# Reading an antibody interface with a Bacteriovorax response regulatory domain

The target is a response regulatory domain-containing protein from an unclassified Bacteriovorax.

Target sequence: MTGKYKFLLVDDEPDIREIYEIFLSNILGKDFKFHFFLNGEECMKFMQNNCTPEDKVFVITDINMPVMDGFTLLKNLKESFQKVEVALCSAYDTNDYKCKGRDLGAIEFLPKPVDFERVASMIEERISS

Starting antibody Fv, numbered sequentially along each chain: VH: EVQLQESGPSLVKPSQTLSLTCSVTGDSITGADWSWIRKFPGNKLEYMGYIDSEGSTYYHPSLKSRISITRDTSKNQHYLQLSSVTTEDTATYYCANLELDYWGEGTLVTVSA VL: DIVLTQSPATLSVTPGDSVSLSCRASQSVYYSLHWYQQKSHESPRLLIKYMLLLASGIPSRFSGSGSGTDFTLSINSVETEDFGMYFCQQGNSKQTTFGGGTKLEIK

Here is the predicted structure of the unmutated complex.
Amino acid sequence: MTGKYKFLLVDDEPDIREIYEIFLSNILGKDFKFHFFLNGEECMKFMQNNCTPEDKVFVITDINMPVMDGFTLLKNLKESFQKVEVALCSAYDTNDYKCKGRDLGAIEFLPKPVDFERVASMIEERISS
Amino acid sequence: EVQLQESGPSLVKPSQTLSLTCSVTGDSITGADWSWIRKFPGNKLEYMGYIDSEGSTYYHPSLKSRISITRDTSKNQHYLQLSSVTTEDTATYYCANLELDYWGEGTLVTVSA
Amino acid sequence: DIVLTQSPATLSVTPGDSVSLSCRASQSVYYSLHWYQQKSHESPRLLIKYMLLLASGIPSRFSGSGSGTDFTLSINSVETEDFGMYFCQQGNSKQTTFGGGTKLEIK
């Protein structure tokens, strides 16, 4: 929205949406809102239809997803939306993934299972700014 | 509805290779990841490994030298081979999806001379 | 390996009792803890996903709770069909481990 941070979460597992809702509402309050997408393509469509390159958007995306994986999503987001910030999330904790993500412009790498205190802290920093 | 069924011999001699087949119906094996689990006498469950949709495998470190998980996409089947078995490999063997929410019926394999 | 310790090993109850089964992890598994039921001569049946989420078709008398290393499966008003083994399971495909189980039996 106008001047507000948008928070986008991308993971191909539907149960993860409910887990994010439960844990983030407990930490950040019931009024906290985010958008959830099952793959990178749906996330990109949302960005293209609802956002400008000047909008403040924070994306947390799984890497291994069908249709459009997290690395491809990261690359496409940085090409079209220069202010977007992307954190990558993966059950596969390898230095190769961390290095590739950094080279593509990811601001953070979050191993699964997700530390929701860490995620909530990253969100609070952006809401306060 | 996805269904899984294990098949193979119920008796294997020590030092031989245990070979089991998991037949999948209701979905293609190339669209998902598939696991093998075994349950020992005394109710201990052990995760053995998986094969992913790309054909790559993960094996439990304690089994790594003896285990092989493979697949035949044309038959919609995946396979477990466990070499050099001993009586300690006597267990009920299950196939399941990676998330462990669909399980086969299980097949008891006894290793005995 | 992450060790899951379930207690008690055996729990004897009368139908209608409410019970709690414990699973403790040797290190934090966050929310990545799942519960299964296994009756004699049956395959394991998923009850609770991600410590909290009731699996499809599971009666609402089952619930899960916990935090990081300490997890509880609760059964409100045990029914005769509930007797059997209960296992916790942690992690994703890379480091999946199971607890030793709790046998729920009729008193």
């Amino acid at each position: 929205m106008t001047g507000k941070y948008k928070f986008l979460l991308v993971d191909d597992e539907p149960d993860i949406r409910e887990i994010y809702e439960i844990f983030l509402s407990n930490i950040l309050g019931k009024d906290f809102k985010f958008h959830f997408f099952l793959n990178g393509e749906e996330c990109m469509k949302f960005m293209q239809n609802n956002c400008t390159p000047e909008d403040k958007v924070f994306v947390i995306t799984d890497i291994n997803m069908p249709v459009m994986d997290g690395f491809t999503l990261l690359k496409n987001l940085k090409e079209s939306f220069q202010k977007v910030e992307v954190a990558l999330c993966s059950a596969y904790d390898t230095n190769d993934y961390k290095c590739k993500g950094r080279d593509l412009g990811a601001i953070e790498f979050l191993p699964k299972p997700v530390d929701f205190e860490r995620v909530a802290s990253m969100i609070e920093e952006r809401i306060s700014s | 509805e996805v269904q899984l069924q294990e098949s193979g011999p119920s008796l294997v001699k020590p030092s031989q290779t245990l070979s089991l087949t998991c037949s999948v119906t209701g979905d293609s094996i190339t669209g998902a990841d598939w696991s093998w689990i075994r349950k020992f006498p005394g109710n201990k469950l052990e995760y053995m490994g998986y094969i992913d949709s790309e054909g790559s495998t993960y094996y439990h470190p304690s089994l790594k030298s003896r285990i092989s998980i493979t697949r035949d996409t044309s038959k919609n089947q995946h396979y477990l081979q466990l070499s050099s078995v001993t009586t300690e490999d006597t267990a009920t063997y299950y196939c399941a999806n990676l998330e462990l929410d669909y399980w086969g019926e299980g097949t008891l394999v006894t290793v005995s001379a | 390996d992450i060790v899951l310790t379930q207690s008690p090993a055996t729990l004897s109850v009368t139908p209608g009792d409410s019970v709690s089964l414990s699973c403790r992890a040797s290190q934090s598994v966050y929310y990545s803890l799942h519960w299964y039921q296994q009756k004699s001569h049956e395959s394991p049946r998923l009850l609770i996903k991600y410590m909290l989420l009731l699996a499809s078709g599971i009666p609402s008398r089952f619930s899960g709770s916990g935090s990081g290393t300490d997890f509880t499966l609760s059964i409100n008003s045990v029914e005769t069909e509930d007797f059997g083994m209960y296992f916790c399971q942690q992690g994703n495909s890379k480091q999946t481990t199971f607890g030793g189980g709790t046998k729920l039996e009729i008193k």

Every structure and outcome here is a prediction, and none has been measured.

## The VL loops, from target E13 to F116

The first mutant is VL Y30I/Y50L/S93A. In the starting design, our first baseline, VL Y30 rests on target P113 and D115, while VL S93 has no steady partner. VL Y50 hydrogen-bonds to target E13 and lies against D15, I16 and I19. Predicted binding is much weaker, and no reliable complex emerges. Leucine cannot supply the hydrogen bond, which is one plausible cause.

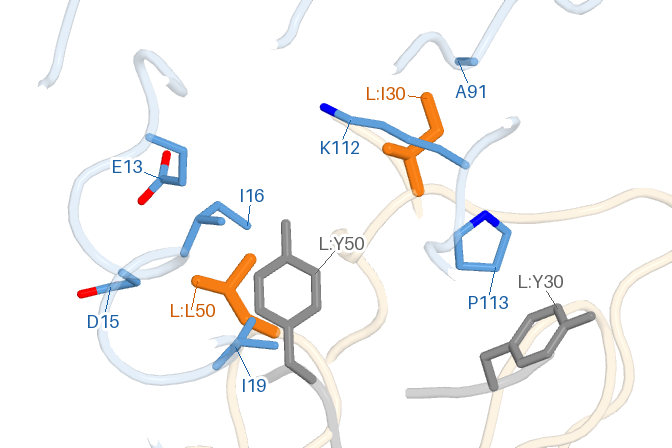
VL Y50L and Y30I near target E13, I19 and P113, with old side chains gray, new ones orange and target residues blue. The close-ups each come from a single predicted structure, whose polar contacts are dashed; the text goes by what most predictions agree on, which may be fewer bonds.

Next comes VL Y31P/Y50F/N92Q. VL Y31 sits among target I19, F23, P113, V114 and F116 and hydrogen-bonds to the V114 backbone. VL Y50 bonds to target E13, and VL N92 grazes A91. The mutant is expected to be a far weaker binder, with no dependable placement. Proline gives up the aromatic ring and phenylalanine the hydroxyl, so both tyrosine sites probably suffer.

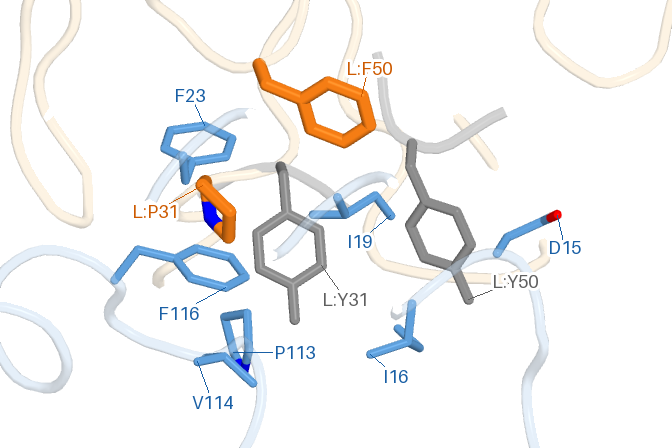
VL Y31P and Y50F with target I16, I19, F23, V114 and F116.

VH D33E with VL Y30L changes an aspartate that lacks steady contact and the tyrosine on target P113 and D115. The pair is predicted to be helpful and becomes the baseline. VL L30 keeps both contacts, suggesting that a ring is unnecessary there. VH E33 just reaches target Y92, and VL K49 gains a salt bridge to target E13. Either change could account for the gain.

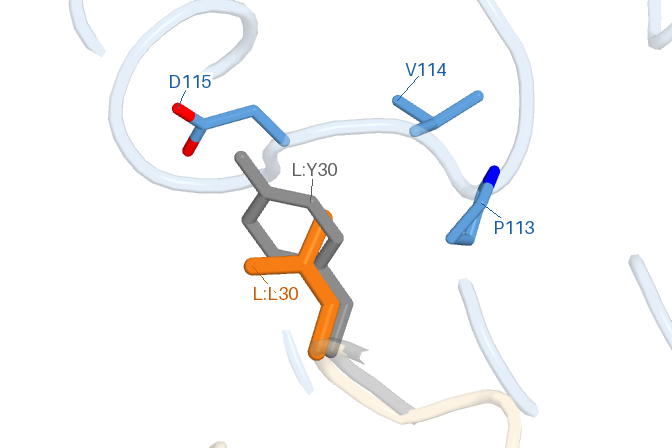
VL Y30L beside target P113, V114 and D115.

The next mutant joins VH Y50F/E99G to VL Y31V. VH Y50 brushes target Y92, VH E99 has no regular partner, and VL Y31 covers the hydrophobic patch around target F23. These changes are expected to reduce affinity sharply. VH F50 settles on target Y92, but VL V31 retains only F23 and F116. The binder shifts, parting VL L30 from target P113 and VL K49 from target E13. Valine is probably too short for the patch, and its side chain cannot bond to the target backbone.

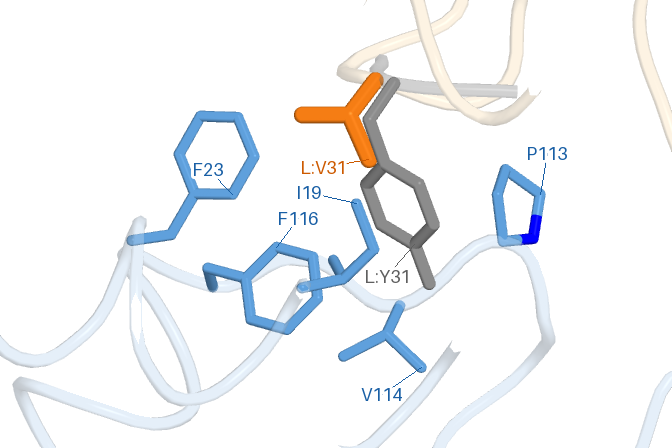
VL Y31V among target I19, F23, P113, V114 and F116.

In VH Y50H with VL Y50F/L53N, the old residues respectively skim target Y92, bond to E13, and lie across D15, E18 and I19. The combination is predicted to be very harmful and leaves the pose uncertain. Phenylalanine lacks the bonding hydroxyl, and polar asparagine may be a poor substitute for leucine against the target helix.

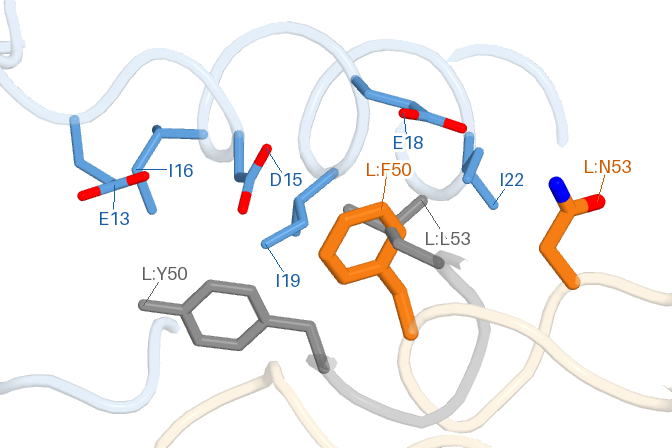
VL Y50F and L53N facing target E13, D15, E18 and I19.

VL Y50A/L53F shrinks the partner of target E13 and enlarges the leucine on D15, E18 and I19. A much weaker binder is expected, with no settled orientation. A ring added at VL 53 apparently cannot replace the one removed from VL 50.

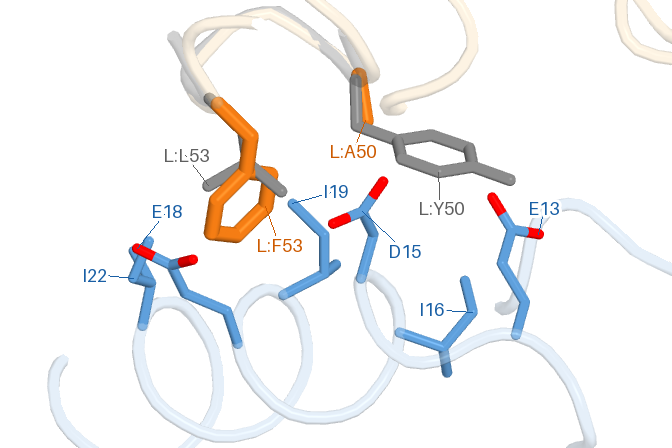
VL Y50A and L53F overlaid on the baseline pose, near target E13, D15, E18 and I19.

VL S32I/L53H/N92G changes the serine against target P113, the leucine on the helix, and the asparagine grazing target A91. Predicted binding is far weaker, and the new contacts cannot be read with confidence. Isoleucine might crowd a small site, histidine might fit the helix poorly, and glycine might loosen its loop.

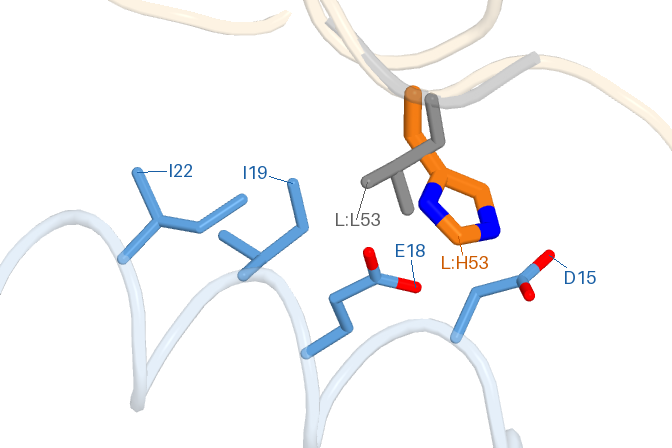
VL L53H overlaid on the baseline pose, beside target D15, E18, I19 and I22.

In VL V29R/M51W/K94F, the old valine and methionine lightly touch target P113 and F23, respectively, and the lysine has no lasting contact. The set is expected to reduce affinity greatly and gives no trustworthy pose. Such slight contacts do not explain the loss, although bulkier side chains could distort the loops. The baseline still carries only VH D33E and VL Y30L.

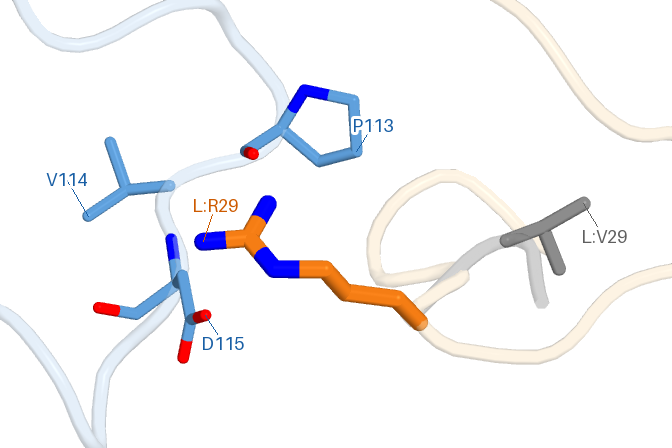
VL V29R overlaid on the baseline pose, near target P113, V114 and D115.

## The VH loops and target D12, N64 and P66

VH G31N/S53Y/E99H changes three residues with no steady hold on the target. It is expected to enhance affinity and becomes the baseline. VH Y53 hydrogen-bonds to target D12 and lies along N64, M65 and P66. VH H99 meets target E13, VH N31 grazes P66, and VH Y58 now rests on Y92.

The added tyrosine surface and the removal of a negative charge near target E13 may both contribute. The gain comes despite like charges drawing close: VH E54 to target D69, and VH D101 to target E13.

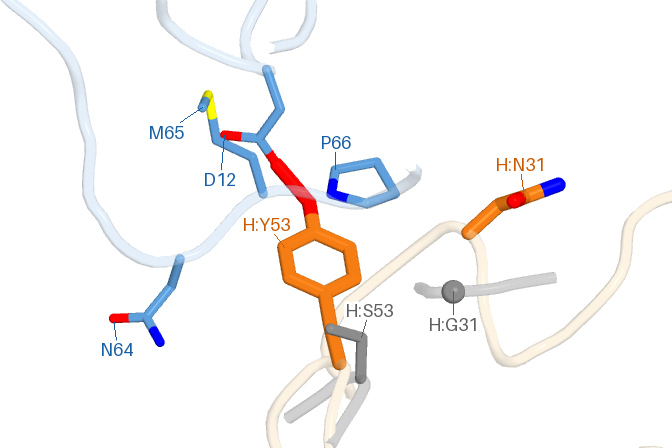
VH S53Y and G31N with target D12, N64, M65 and P66, the old binder overlaid on the new pose.

VH D52S/Y58N comes with VL K94R. Of the old residues, only VH Y58 has a steady contact, with target Y92. The changes are predicted to be harmless but bring no clear gain, so they are not kept. VH N58 only skims target Y92, VL R94 brushes A91, and VH S52 finds no partner. The ring at VH 58 seems dispensable, unless the other changes offset its loss.

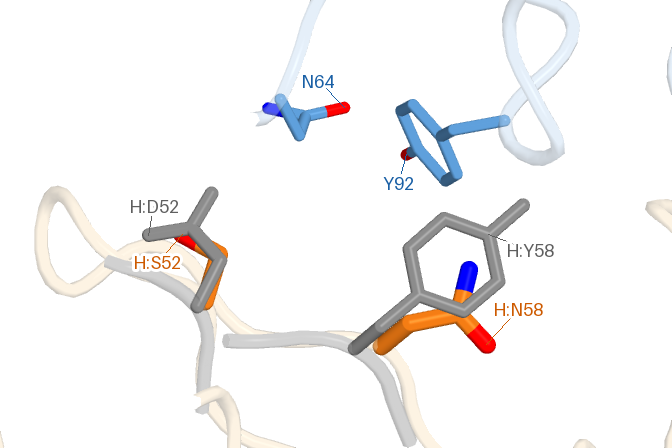
VH Y58N and D52S near target N64 and Y92.

Next is VH E33Y/Y53V with VL K49N. VH E33 sits near the like-charged target D12, VH Y53 bonds to that aspartate, and VL K49 forms salt bridges with target E13 and D15. Predicted binding is much weaker, with no well-defined complex. Losing the tyrosine's reach and the lysine's charge probably outweighs any relief of repulsion.

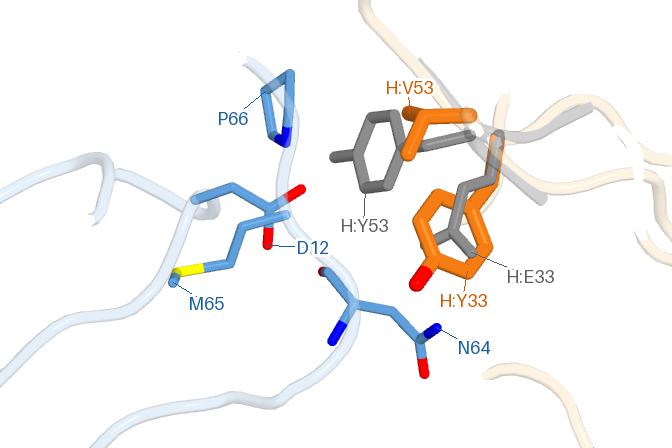
VH Y53V and E33Y overlaid on the baseline pose, by target D12, N64, M65 and P66.

## The target helix around E18 and I19

VH Y53Q with VL Y50L/L53F replaces the tyrosines bonded to target D12 and E13, along with the leucine on D15, E18 and I19. This is predicted to be very harmful, and the binder cannot be placed reliably. Disturbing contacts on both chains at once is a likely reason.

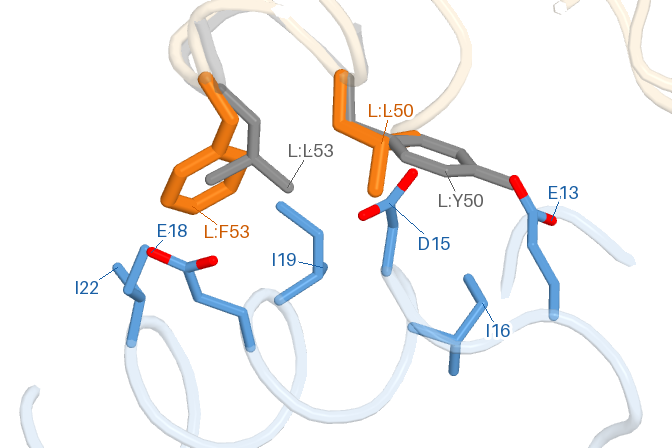
VL Y50L and L53F overlaid on the baseline pose, against target E13, D15, E18 and I19.

VH Y53V with VL L53S/N92E alters the tyrosine along target N64 to P66, the same leucine, and the asparagine near target A91. The mutant is expected to be a far weaker binder, and its pose is unresolved. Valine and serine offer less packing surface, which may explain a loss even with VL Y50 intact.

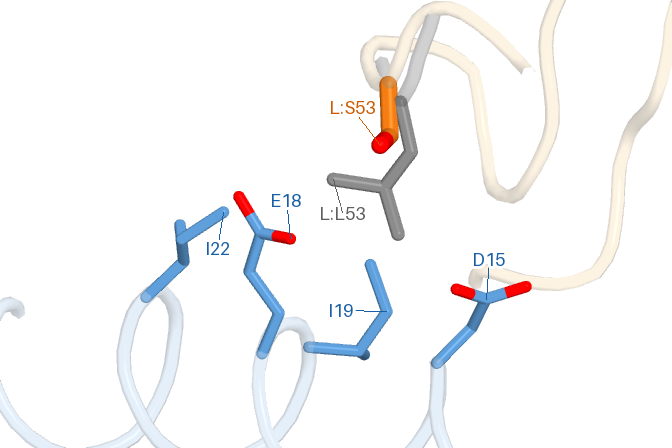
VL L53S overlaid on the baseline pose, with target D15, E18, I19 and I22.

VL Y50F/L52H/L53F stays within one loop, where the old residues bond to target E13, graze I22 and cover D15, E18 and I19. Predicted binding is much weaker, with no convincing arrangement of the complex. The missing hydroxyl and the extra rings against the helix are both possible causes.

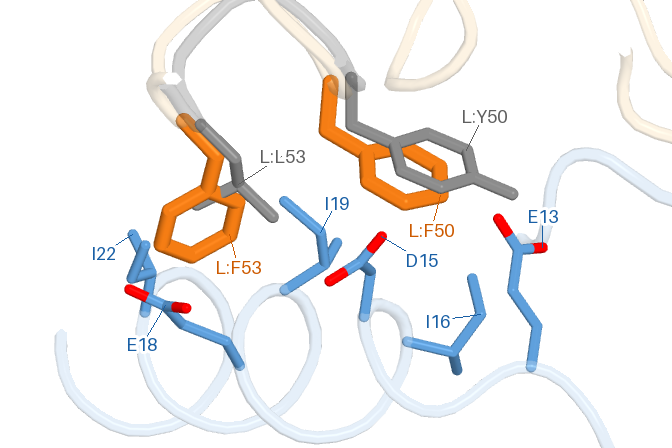
VL Y50F and L53F overlaid on the baseline pose, near target E13, E18, I19 and I22.

## Target Y92 and E13, facing both chains

VH Y50V/D52S with VL S93V changes residues that make no steady target contact in the current baseline. Predicted binding is stronger, and all three changes are carried forward. VH V50 presses against target Y92, VL V93 against A91 and Y92, and VH S52 lightly touches Y92. VH E33 now packs with and hydrogen-bonds to target Y92, VH E54 bonds to target N64, and the like-charge pairings of VH E54 and D101 disappear.

The valines plausibly form a hydrophobic seat for the target ring. VH D52S brought no gain in its earlier combination, but its share here cannot be separated.

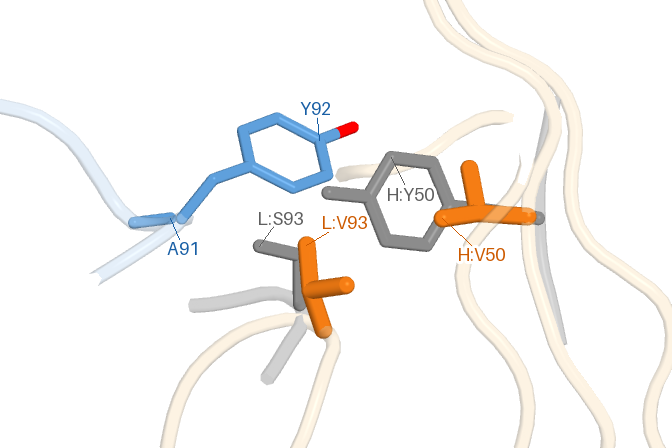
VL S93V and VH Y50V around target A91 and Y92.

VH S52T with VL Y50I changes the serine skimming target Y92 and the tyrosine on E13, I16 and I19. The pair is expected to reduce affinity greatly, and no firm pose is found. Since the VH change is conservative, the lost ring and hydrogen bond are the likelier cause.

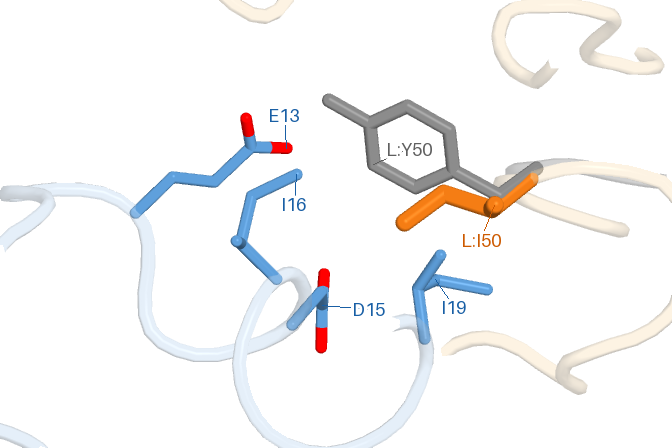
VL Y50I overlaid on the baseline pose, beside target E13, D15, I16 and I19.

VH V50I with VL Y50D replaces the valine on target Y92 and the tyrosine bonded to E13. It is predicted to be very harmful, so the baseline stands. VH I50 only grazes target Y92. VL D50 still touches target I19 but puts a negative charge beside E13, probably trading a hydrogen bond for repulsion.

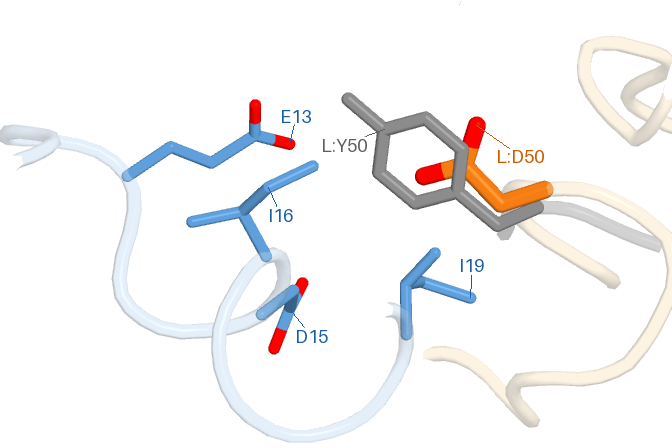
VL Y50D facing target E13, D15, I16 and I19.

## The whole interface

The best design carries VH G31N/D33E/Y50V/D52S/S53Y/E99H and VL Y30L/S93V. It is expected to be a much stronger binder than the start, and its interface is confidently predicted.

Final sequence: VH: EVQLQESGPSLVKPSQTLSLTCSVTGDSITNAEWSWIRKFPGNKLEYMGVISYEGSTYYHPSLKSRISITRDTSKNQHYLQLSSVTTEDTATYYCANLHLDYWGEGTLVTVSA VL: DIVLTQSPATLSVTPGDSVSLSCRASQSVLYSLHWYQQKSHESPRLLIKYMLLLASGIPSRFSGSGSGTDFTLSINSVETEDFGMYFCQQGNVKQTTFGGGTKLEIK

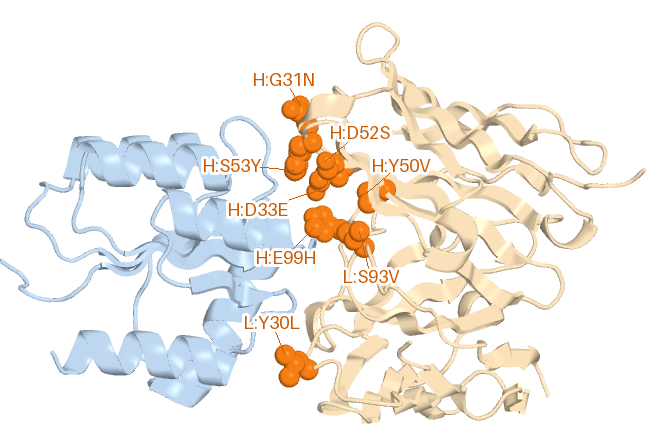
The final complex, with the target pale blue, the binder pale orange and side chains that differ from the start as orange spheres.

The predictions favor tyrosines that pack and hydrogen-bond at once: VL Y31 on the target's hydrophobic patch and V114 backbone, VL Y50 on target E13, I16 and I19, and VH Y53 on target D12 and N64 to P66. They also favor leucine at VL 53 against the helix. Every mutant replacing one of these is predicted to bind far more weakly, although each carries other changes too.

Around them, the favored design has a positive charge at VL 49 for target E13 and D15, and a hydrogen-bonding histidine at VH 99 for E13. Compact hydrophobic residues at VH 50 and VL 93 meet target Y92, with VH E33 as its polar partner. VL 30 accepts leucine, and VH 58 appears tolerant.

The predictions argue against shortening the key tyrosines, removing the hydroxyl of VL Y50, putting an acid at that position, or placing polar or aromatic side chains at VL 53.